Scientist: The target is a GDYXXLXY domain-containing protein from Erythrobacteraceae.

Target sequence: MRRPFALAAALALPLAGLGLSWAAAEYTSRQGTVWHVPITGYDPRDILRGHYVIYTYDWPGLETAARDRQFGDTLCLEGNAPHLTRAFPPQGRPCAAFVTARGGWNDPEGGLASGRLYVAQERATELERRLADPALQGMVRIRVREDGHLTPLDITFRERDGEAAQTTRNER

Starting antibody Fv, with heavy (HC) and light (LC) chains each numbered sequentially: VH: EVQLVESGGGLVKPGGSLKLSCAASGFFFLLRAMSWVRQSPEKRLEWVATINPVIGSTYYPDSVKGRFTISRDNAKNTLYLQMSSLRSDDTAIYYCTRIKNGYHVQDYWGQGTILTVSS VL: DIVVTQSPKFMSTSAGDRVSITCKARQDILSWRNWYQQKPGQSPKLLIYRASTRNTGVPDRFTGSGSGTDFTLTISSVQSEDVADYFCQQGSISTYTFGAGTKLELK

Modelled complex:
């Protein structure tokens, strides 16, 4: 009669381990800061055909901060989250907020050069049109954990007002 | 501070092949879409190729599709244009150009390199 | 494919005059309408992008305007340094099409 309890324990321990592992992963994924990052290099037709977008991160200020291709796998993030003011390579000083490439800059899952998001089918037409609209800047919301792990969440937009406003401000 | 320097132009017979190079500096080449634009002796501008920075998706007009191949070496900050089956109407100045991120426009142009296709 | 028609081909004017260059693009393309200047012996240089936004360093006398298929570059008071060829362009992710150009000269 003790074999039924030993069998139940033998099944319950692996299931509890899987449950705890899942719960730990869920908790860790929620322990991050959200940033909005401008994106480019996408083809809106991909959304209509495959319900995904593949994009390049347009890290603000990175070209000014990085003069060549030789910097490590980490970018410091500066701004008032979720609003990213600039990104730059660390200069031997600690960064308050950072992202780190996993598997190299171009890695499709953990890289800092590009990302991929799947888009809900019912949203595909709206997103294609808004991503094609020259008045809007496409943004990806990313979650950044304490260890620098980047997870793309979804796509949002902002207006491109600054350049147009600057142009018209001096009509005198 | 941004520089795009083309090289590899020259005289080629019809049906021949040539590879152009463009050395880029002063910006983060890895994250920039790049293109080639040519200018005929009549001063007509024609776009001939674009390459995206990440996946390397490429785009060509029908006039050169199948004959021209754009490529990039991000480790060397270098853009290439491989041209084959050259014709006399490919004679032009070939400009390396940089695309403004988030916009469909060439915001910087090199000095150009001259290709002449003549028998 | 996409044809962009630019007019006039030639323009001779006096310093201080107001001039306009017009382009007509394919109707089904919203947007990325750009202008370039090419001075003698130089490469083209971006003047205006996204129909009306001046590139950095471009003087206020250059304005872009238009909607639908028609877009216009206006120079409100032509200077001697504006002697150049001017090209319009329509751009997208997958294609770029240039107008035939306008040569601007001073009398």
């Amino acid at each position: 009669m003790r074999r039924p309890f030993a069998l139940a324990a033998a099944l319950a321990l692996p299931l509890a381990g899987l449950g705890l592992s899942w719960a730990a992963a869920e908790y860790t994924s929620r322990q991050g800061t959200v940033w909005h990052v401008p994106i480019t290099g996408y083809d809106p037709r991909d959304i209509l055909r495959g319900h995904y977008v593949i994009y390049t991160y347009d890290w603000p200020g990175l070209e000014t901060a990085a003069r060549d291709r030789q910097f490590g796998d980490t970018l410091c993030l500066e701004g008032n989250a979720p609003h990213l003011t600039r990104a730059f390579p660390p200069q031997g000083r600690p960064c308050a907020a950072f992202v780190t490439a996993r598997g190299g800059w171009n890695d499709p899952e953990g890289g800092l050069a590009s990302g991929r998001l799947y888009v809900a089918q019912e949203r595909a037409t709206e997103l294609e049109r808004r991503l094609a609209d020259p008045a809007l800047q496409g943004m990806v919301r990313i979650r950044v954990r304490e260890d620098g792990h980047l997870t793309p969440l979804d796509i949002t937009f902002r207006e491109r007002d600054g350049e147009a406003a600057q142009t018209t401000r001096n009509e005198r | 501070e941004v520089q795009l320097v083309e090289s590899g132009g020259g005289l080629v017979k019809p049906g021949g092949s040539l590879k152009l190079s463009c050395a880029a500096s002063g910006f983060f080449f890895l994250l920039r879409a790049m293109s080639w634009v040519r200018q005929s002796p009549e001063k007509r501008l024609e776009w001939v190729a674009t390459i995206n920075p990440v996946i390397g998706s490429t785009y060509y007009p029908d006039s050169v599709k199948g004959r021209f191949t754009i490529s990039r070496d991000n480790a060397k900050n270098t853009l290439y244009l491989q041209m084959s089956s050259l014709r006399s109407d490919d004679t032009a100045i070939y400009y390396c150009t940089r695309i403004k991120n988030g916009y469909h426009v060439q915001d910087y142009w090199g000095q150009g390199t001259i290709l002449t296709v003549s028998s | 494919d996409i044809v962009v028609t630019q007019s006039p081909k030639f323009m001779s004017t006096s310093a201080g005059d107001r001039v306009s260059i017009t382009c007509k693009a394919r109707q089904d393309i919203l947007s990325w309408r750009n202008w370039y200047q090419q001075k003698p012996g130089q490469s083209p240089k971006l003047l205006i992008y996204r129909a009306s936004t001046r590139n950095t360093g471009v003087p206020d006398r250059f304005t872009g305007s238009g909607s639908g298929t028609d877009f216009t570059l206006t120079i409100s008071s032509v200077q001697s340094e504006d002697v150049a060829d001017y090209f319009c362009q329509q751009g997208s992710i997958s294609t770029y099409t240039f107008g035939a150009g306008t040569k601007l000269e001073l009398k």

All structures and outcomes here are computed predictions, and none has been confirmed by experiment.

Scientist: Round one tries HC Phe27 to Gln, with LC Ser31 to Gly, Tyr49 to Leu and Arg54 to Lys. What happens?

Colleague: It scores far below the start, which remains our template, the best design so far. No reliable pose emerges. The old residues at most graze the target, HC Phe27 at Glu63 and LC Ser31 at Pro134, so their contacts don't explain the drop.

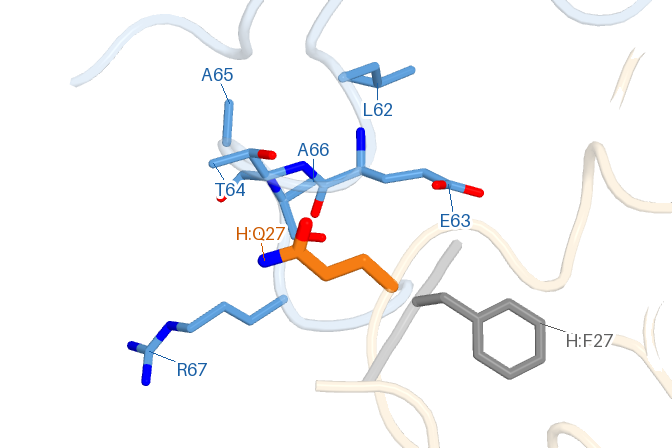
HC Phe27 to Gln, overlaid on the template's pose near target Glu63, with the old side chain gray, the new one orange and target residues blue. The close-ups each come from a single predicted structure, whose polar contacts are dashed; the discussion ignores those that don't recur across predictions.

Scientist: What about HC Ala33 to Phe, Lys100 to Arg and Gly102 to Asn, plus LC Thr53 to Asn?

Colleague: That greatly underperforms in silico, and its placement is uncertain. In the template, the HC Gly102 backbone hydrogen-bonds to target Thr40 and Arg160. A side chain might crowd that approach, though the other replacements could be responsible.

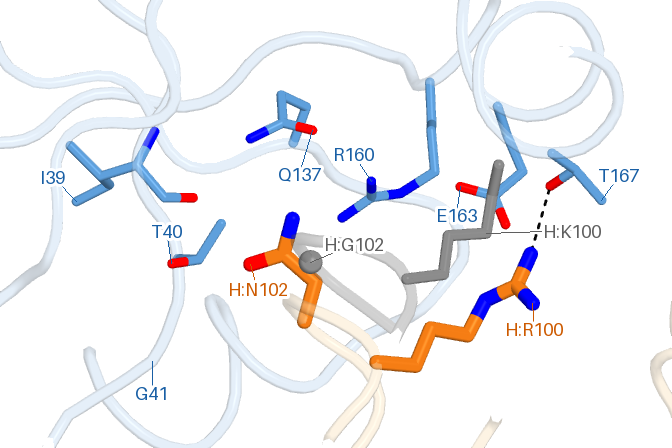
HC Gly102 to Asn and Lys100 to Arg, with target Thr40, Arg160 and Glu163.

Scientist: And HC Leu30 to Tyr with LC Ile93 to Phe?

Colleague: The pair is far inferior by the score. HC Leu30 rests against target Trp105, and LC Ile93 brushes target Tyr42 and Asp43. The variant has no dependable pose to show what the rings do.

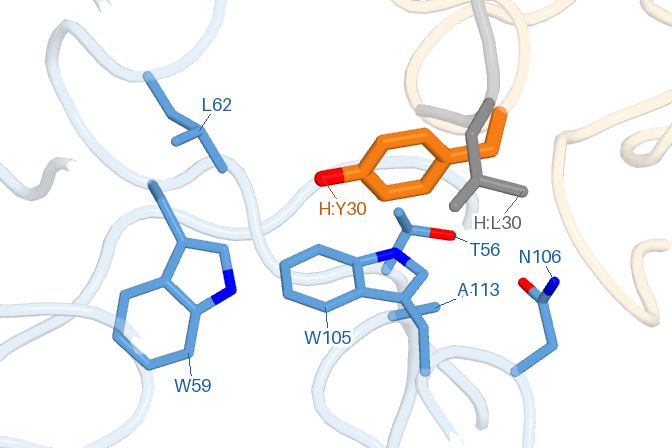
HC Leu30 to Tyr, with target Trp105 and Asn106.

Scientist: Next comes HC Asn101 to Lys, with LC Asn55 to His, Ile93 to Phe and Ser94 to Tyr.

Colleague: This scores above the template and replaces it. HC Lys101 trades asparagine's hydrogen bond to target Asp58 for salt bridges to Asp58 and Glu63, a natural match for that acidic patch. LC Phe93 lies against target Tyr42, Pro44 and Ala132, with a backbone hydrogen bond to Arg45. Where LC Ser94 only skimmed the target, Tyr94 covers Gly41 through Asp43 and hydrogen-bonds to that loop's backbone. LC His55 makes no lasting contact. The rings plausibly fill space left open by smaller residues, but no replacement is isolated.

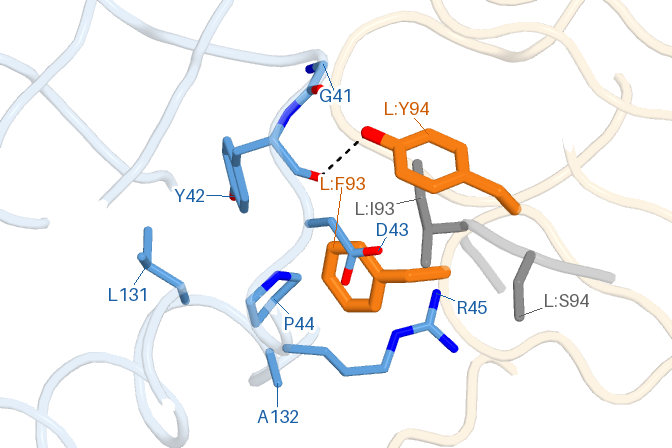
LC Ile93 to Phe and Ser94 to Tyr, with target Gly41 through Arg45 and Ala132.

Scientist: How does HC Leu30 to Tyr fare alongside LC Ser92 to Tyr?

Colleague: It outperforms the template in silico, and both are carried forward. The pose shifts. HC Leu30 had only grazed target Asn106, whereas Tyr30 hydrogen-bonds to it and leans on Trp105. LC position 92, previously idle, now lies along target Arg45 and hydrogen-bonds to Glu128. Both rings from round three are now in the template, so their effect seems to depend on context.

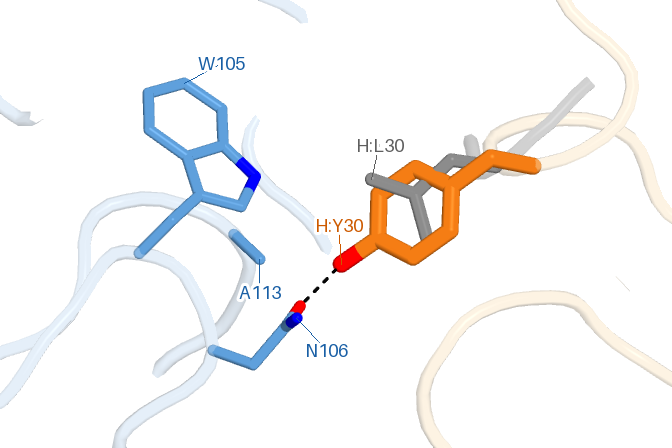
HC Leu30 to Tyr, with target Trp105, Asn106 and Ala113.

Scientist: Suppose we take HC Asn52 to Asp and LC Tyr92 to Asp.

Colleague: The result falls far below the template's score, with no settled pose. HC Asn52 was just brushing target Gly41. LC Asp92 gives up the ring against target Arg45 and could be repelled by Glu128, though that is inference.

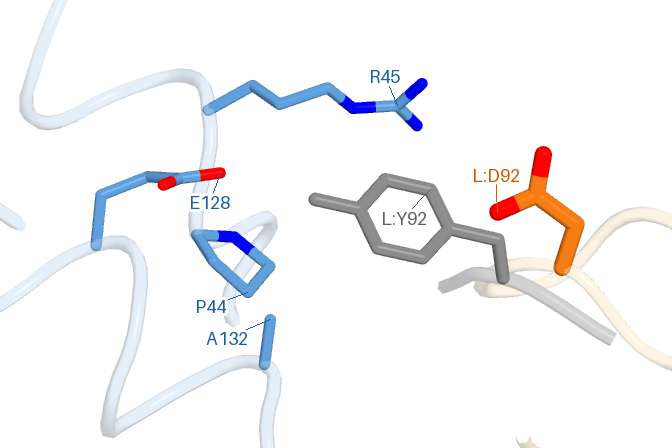
LC Tyr92 to Asp, with target Arg45, Glu128 and Ala132.

Scientist: What of HC Ile55 to Arg, Tyr59 to Leu and Gly102 to Glu, with LC Phe93 to Gln?

Colleague: By the score, it is much inferior. In a shifted pose, HC Arg55 loses isoleucine's fit against target Ile54 and Tyr55, and HC Leu59 lacks the hydroxyl that bonded to target Asp43. HC Glu102 touches target Arg160 without the former backbone hydrogen bond, while LC Gln93 leaves the target altogether. Salt bridges to target Glu63 also vanish, so the blame may be shared.

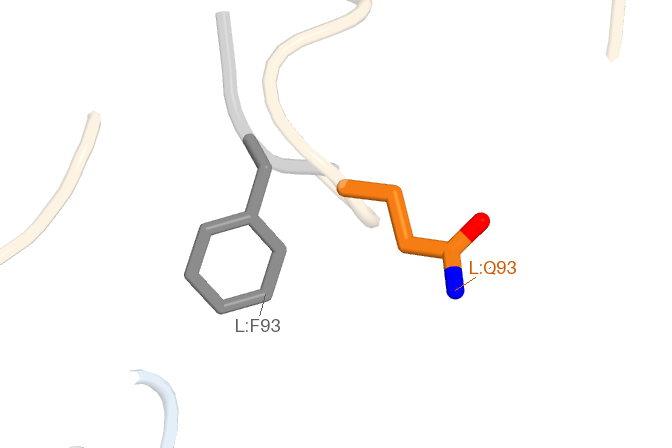
LC Phe93 to Gln, with the old binder overlaid on the new pose and no target residue near enough to draw.

Scientist: And HC Pro53 to Phe with HC Tyr59 to Glu?

Colleague: It underperforms in silico. HC Phe53 makes fuller contact with target Thr56 than proline does, but HC Glu59 turns a hydrogen bond to target Asp43 into a meeting of negative charges. That repulsion is a likely cost.

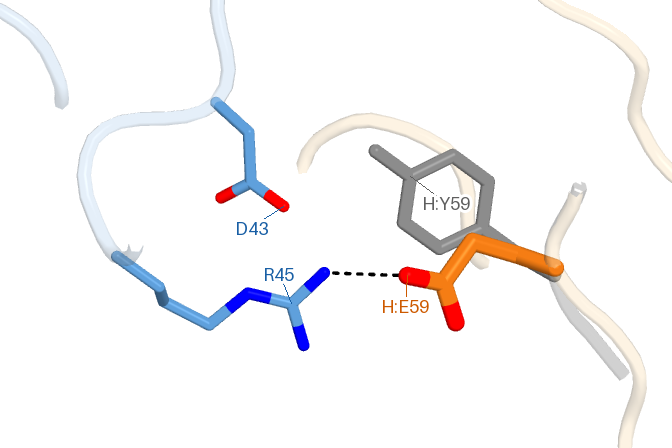
HC Tyr59 to Glu, with target Asp43 and Arg45.

Scientist: Now consider HC Asn52 to Gln, Ile55 to Arg and Tyr103 to His, plus LC Thr95 to Pro.

Colleague: That scores far lower and yields no trustworthy pose. HC Asn52 and LC Thr95 hardly meet the target, but HC Ile55 sits on target Ile54 and Tyr55, and HC Tyr103 on Arg160. Arginine at HC 55 again accompanies a large drop, perhaps because charge suits that nonpolar patch poorly.

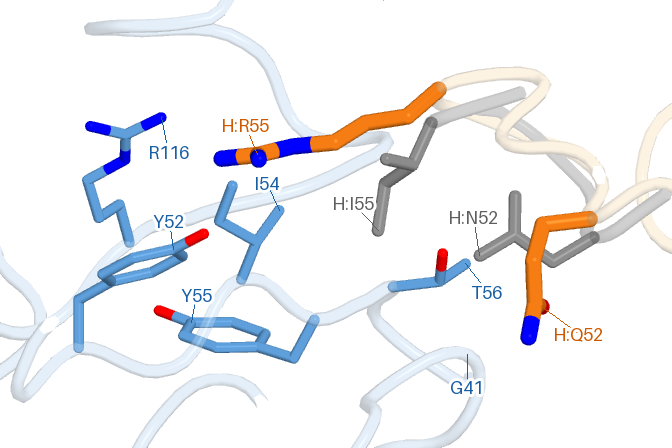
HC Ile55 to Arg and Asn52 to Gln, overlaid on the template's pose near target Gly41, Ile54 and Tyr55.

Scientist: What if we revert HC Lys101 to Asn and LC Tyr92 to Ser?

Colleague: The reversion is inferior by the score. The pose shifts, and HC Asn101 regains target Thr40 and its hydrogen bond to Asp58, but the salt bridges are gone. LC Ser92 reaches neither Arg45 nor Glu128 on the target. This supports the earlier replacements jointly without separating them.

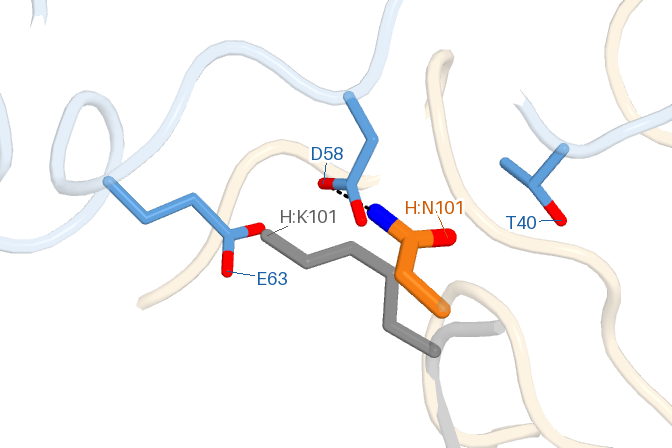
HC Lys101 to Asn, with target Thr40, Asp58 and Glu63.

Scientist: How about LC Arg50 to Glu with LC Tyr92 to Leu?

Colleague: It scores below the template, again with a shifted pose. LC Arg50 lies against target Pro134 and Arg160, while glutamate only skims Pro134 and the stretch around Glu163. LC Leu92 holds no steady contact, suggesting that hydrophobicity alone cannot stand in for tyrosine's reach and hydroxyl.

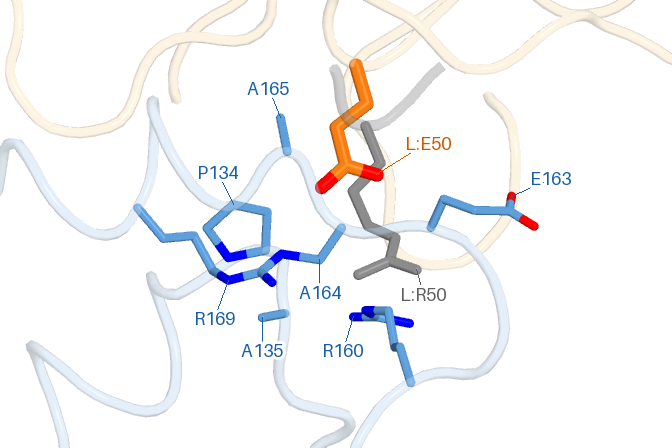
LC Arg50 to Glu, with target Pro134, Arg160 and Glu163.

Scientist: And HC Phe28 to Asp with HC Pro53 to Gly?

Colleague: This pair is superior by the score and becomes the template. The contacts don't readily explain why. HC Phe28 touched target Glu63, Arg69 and Phe71, whereas Asp28 puts a like charge beside Glu63, and the HC Arg32 salt bridge to it disappears. HC Gly53 loses proline's faint touch on target Thr56. LC Tyr92 does gain target Ala132, so glycine's flexibility might let the binder settle differently.

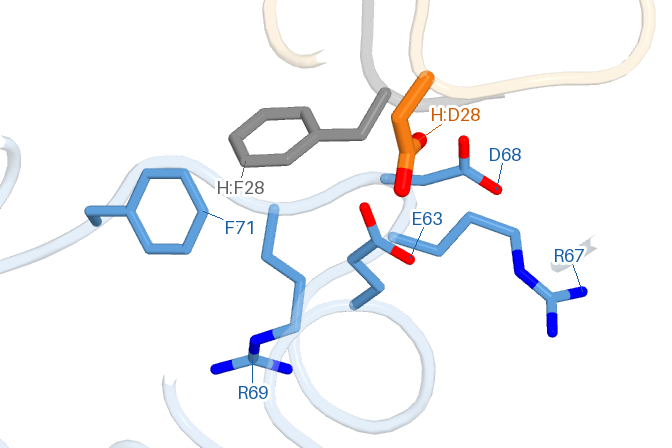
HC Phe28 to Asp, with target Glu63, Arg69 and Phe71.

Scientist: What follows from HC Val54 to Tyr and LC Ser31 to Met?

Colleague: A score far below the template's, and a different pose. HC Val54 nestles against target Thr56 and Ala113, but Tyr54 ends up at Glu63 and Thr64. LC position 31 moves from the edge of target Pro134 to Ile54. The ring may be too bulky for valine's place, though methionine could also drive the move.

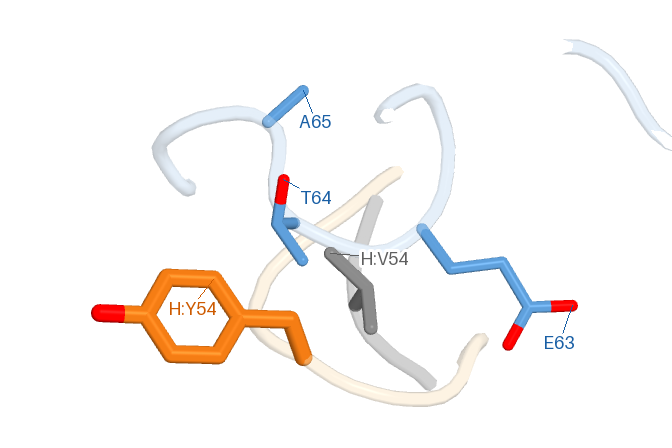
HC Val54 to Tyr, with the old binder overlaid on the new pose near target Glu63 and Thr64.

Scientist: Take HC Tyr103 to Asp with LC Phe93 to Gly.

Colleague: It underperforms by a wide margin in silico. HC Asp103 swaps ring contact with target Arg160 for a salt bridge, but LC Gly93 loses the packing on target Tyr42, Pro44 and Ala132. As the pose shifts, LC Tyr94 also loses its hydrogen bond to the target's Tyr42 backbone. The added charge pair apparently cannot make up for the lost packing.

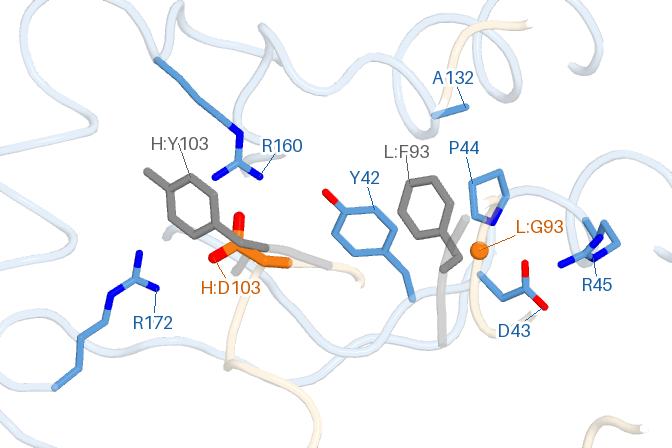
LC Phe93 to Gly and HC Tyr103 to Asp, with target Tyr42, Pro44, Ala132 and Arg160.

Scientist: And HC Ile55 to Leu with HC Tyr103 to Trp?

Colleague: The variant is inferior by the score. HC Leu55 keeps target Gly41, Ile54 and Tyr55, and HC Trp103 keeps Arg160. LC Trp32 loses its contact with target Arg160, possibly crowded by the larger ring, but the contacts give no clear cause.

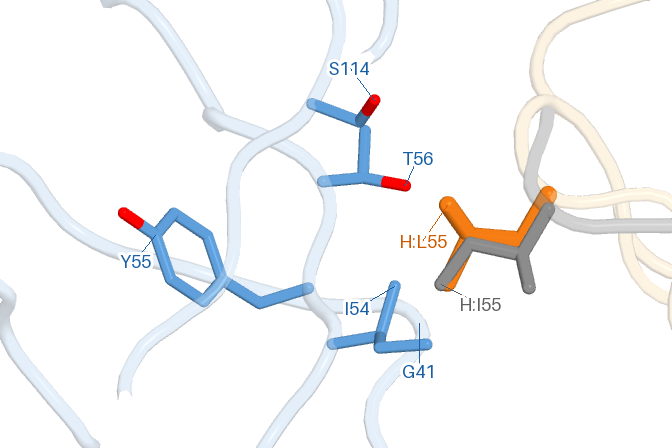
HC Ile55 to Leu, with target Gly41, Ile54 and Tyr55.

Scientist: Which design comes out best overall?

Colleague: The template from round twelve, which scores far above the start and has a confidently predicted interface. It carries HC Asp28, Tyr30, Gly53 and Lys101, with LC His55, Tyr92, Phe93 and Tyr94.

Final sequence: VH: EVQLVESGGGLVKPGGSLKLSCAASGFDFYLRAMSWVRQSPEKRLEWVATINGVIGSTYYPDSVKGRFTISRDNAKNTLYLQMSSLRSDDTAIYYCTRIKKGYHVQDYWGQGTILTVSS VL: DIVVTQSPKFMSTSAGDRVSITCKARQDILSWRNWYQQKPGQSPKLLIYRASTRHTGVPDRFTGSGSGTDFTLTISSVQSEDVADYFCQQGYFYTYTFGAGTKLELK

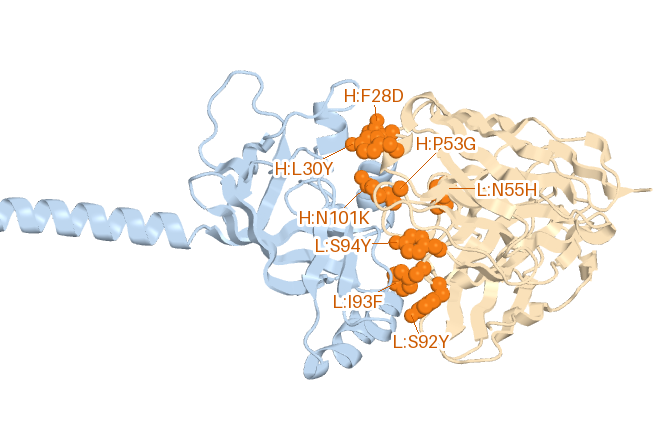
The final complex, with the target pale blue, the binder pale orange and side chains that differ from the start as orange spheres.

Scientist: So what does this target want from a binder?

Colleague: The predictions favor aromatics at LC 92 to 94, covering the target's Gly41 to Arg45 loop and Ala132, with tyrosine hydroxyls available for hydrogen bonds. They favor lysine at HC 101, facing target Asp58 and Glu63, and tyrosine at HC 59, facing Asp43. Branched nonpolar HC Val54 and Ile55 suit the target strand around Ile54 and Thr56. Target Arg160 is met by the HC Gly102 backbone and HC Tyr103, while LC Trp32 and Arg50 cover both it and Pro134.

They disfavor designs that strip the rings from LC 92 or 93, put an acid at HC 59, add bulk at HC 54 or 102, or place arginine at HC 55. Every round combines replacements, so each single-position preference remains an inference.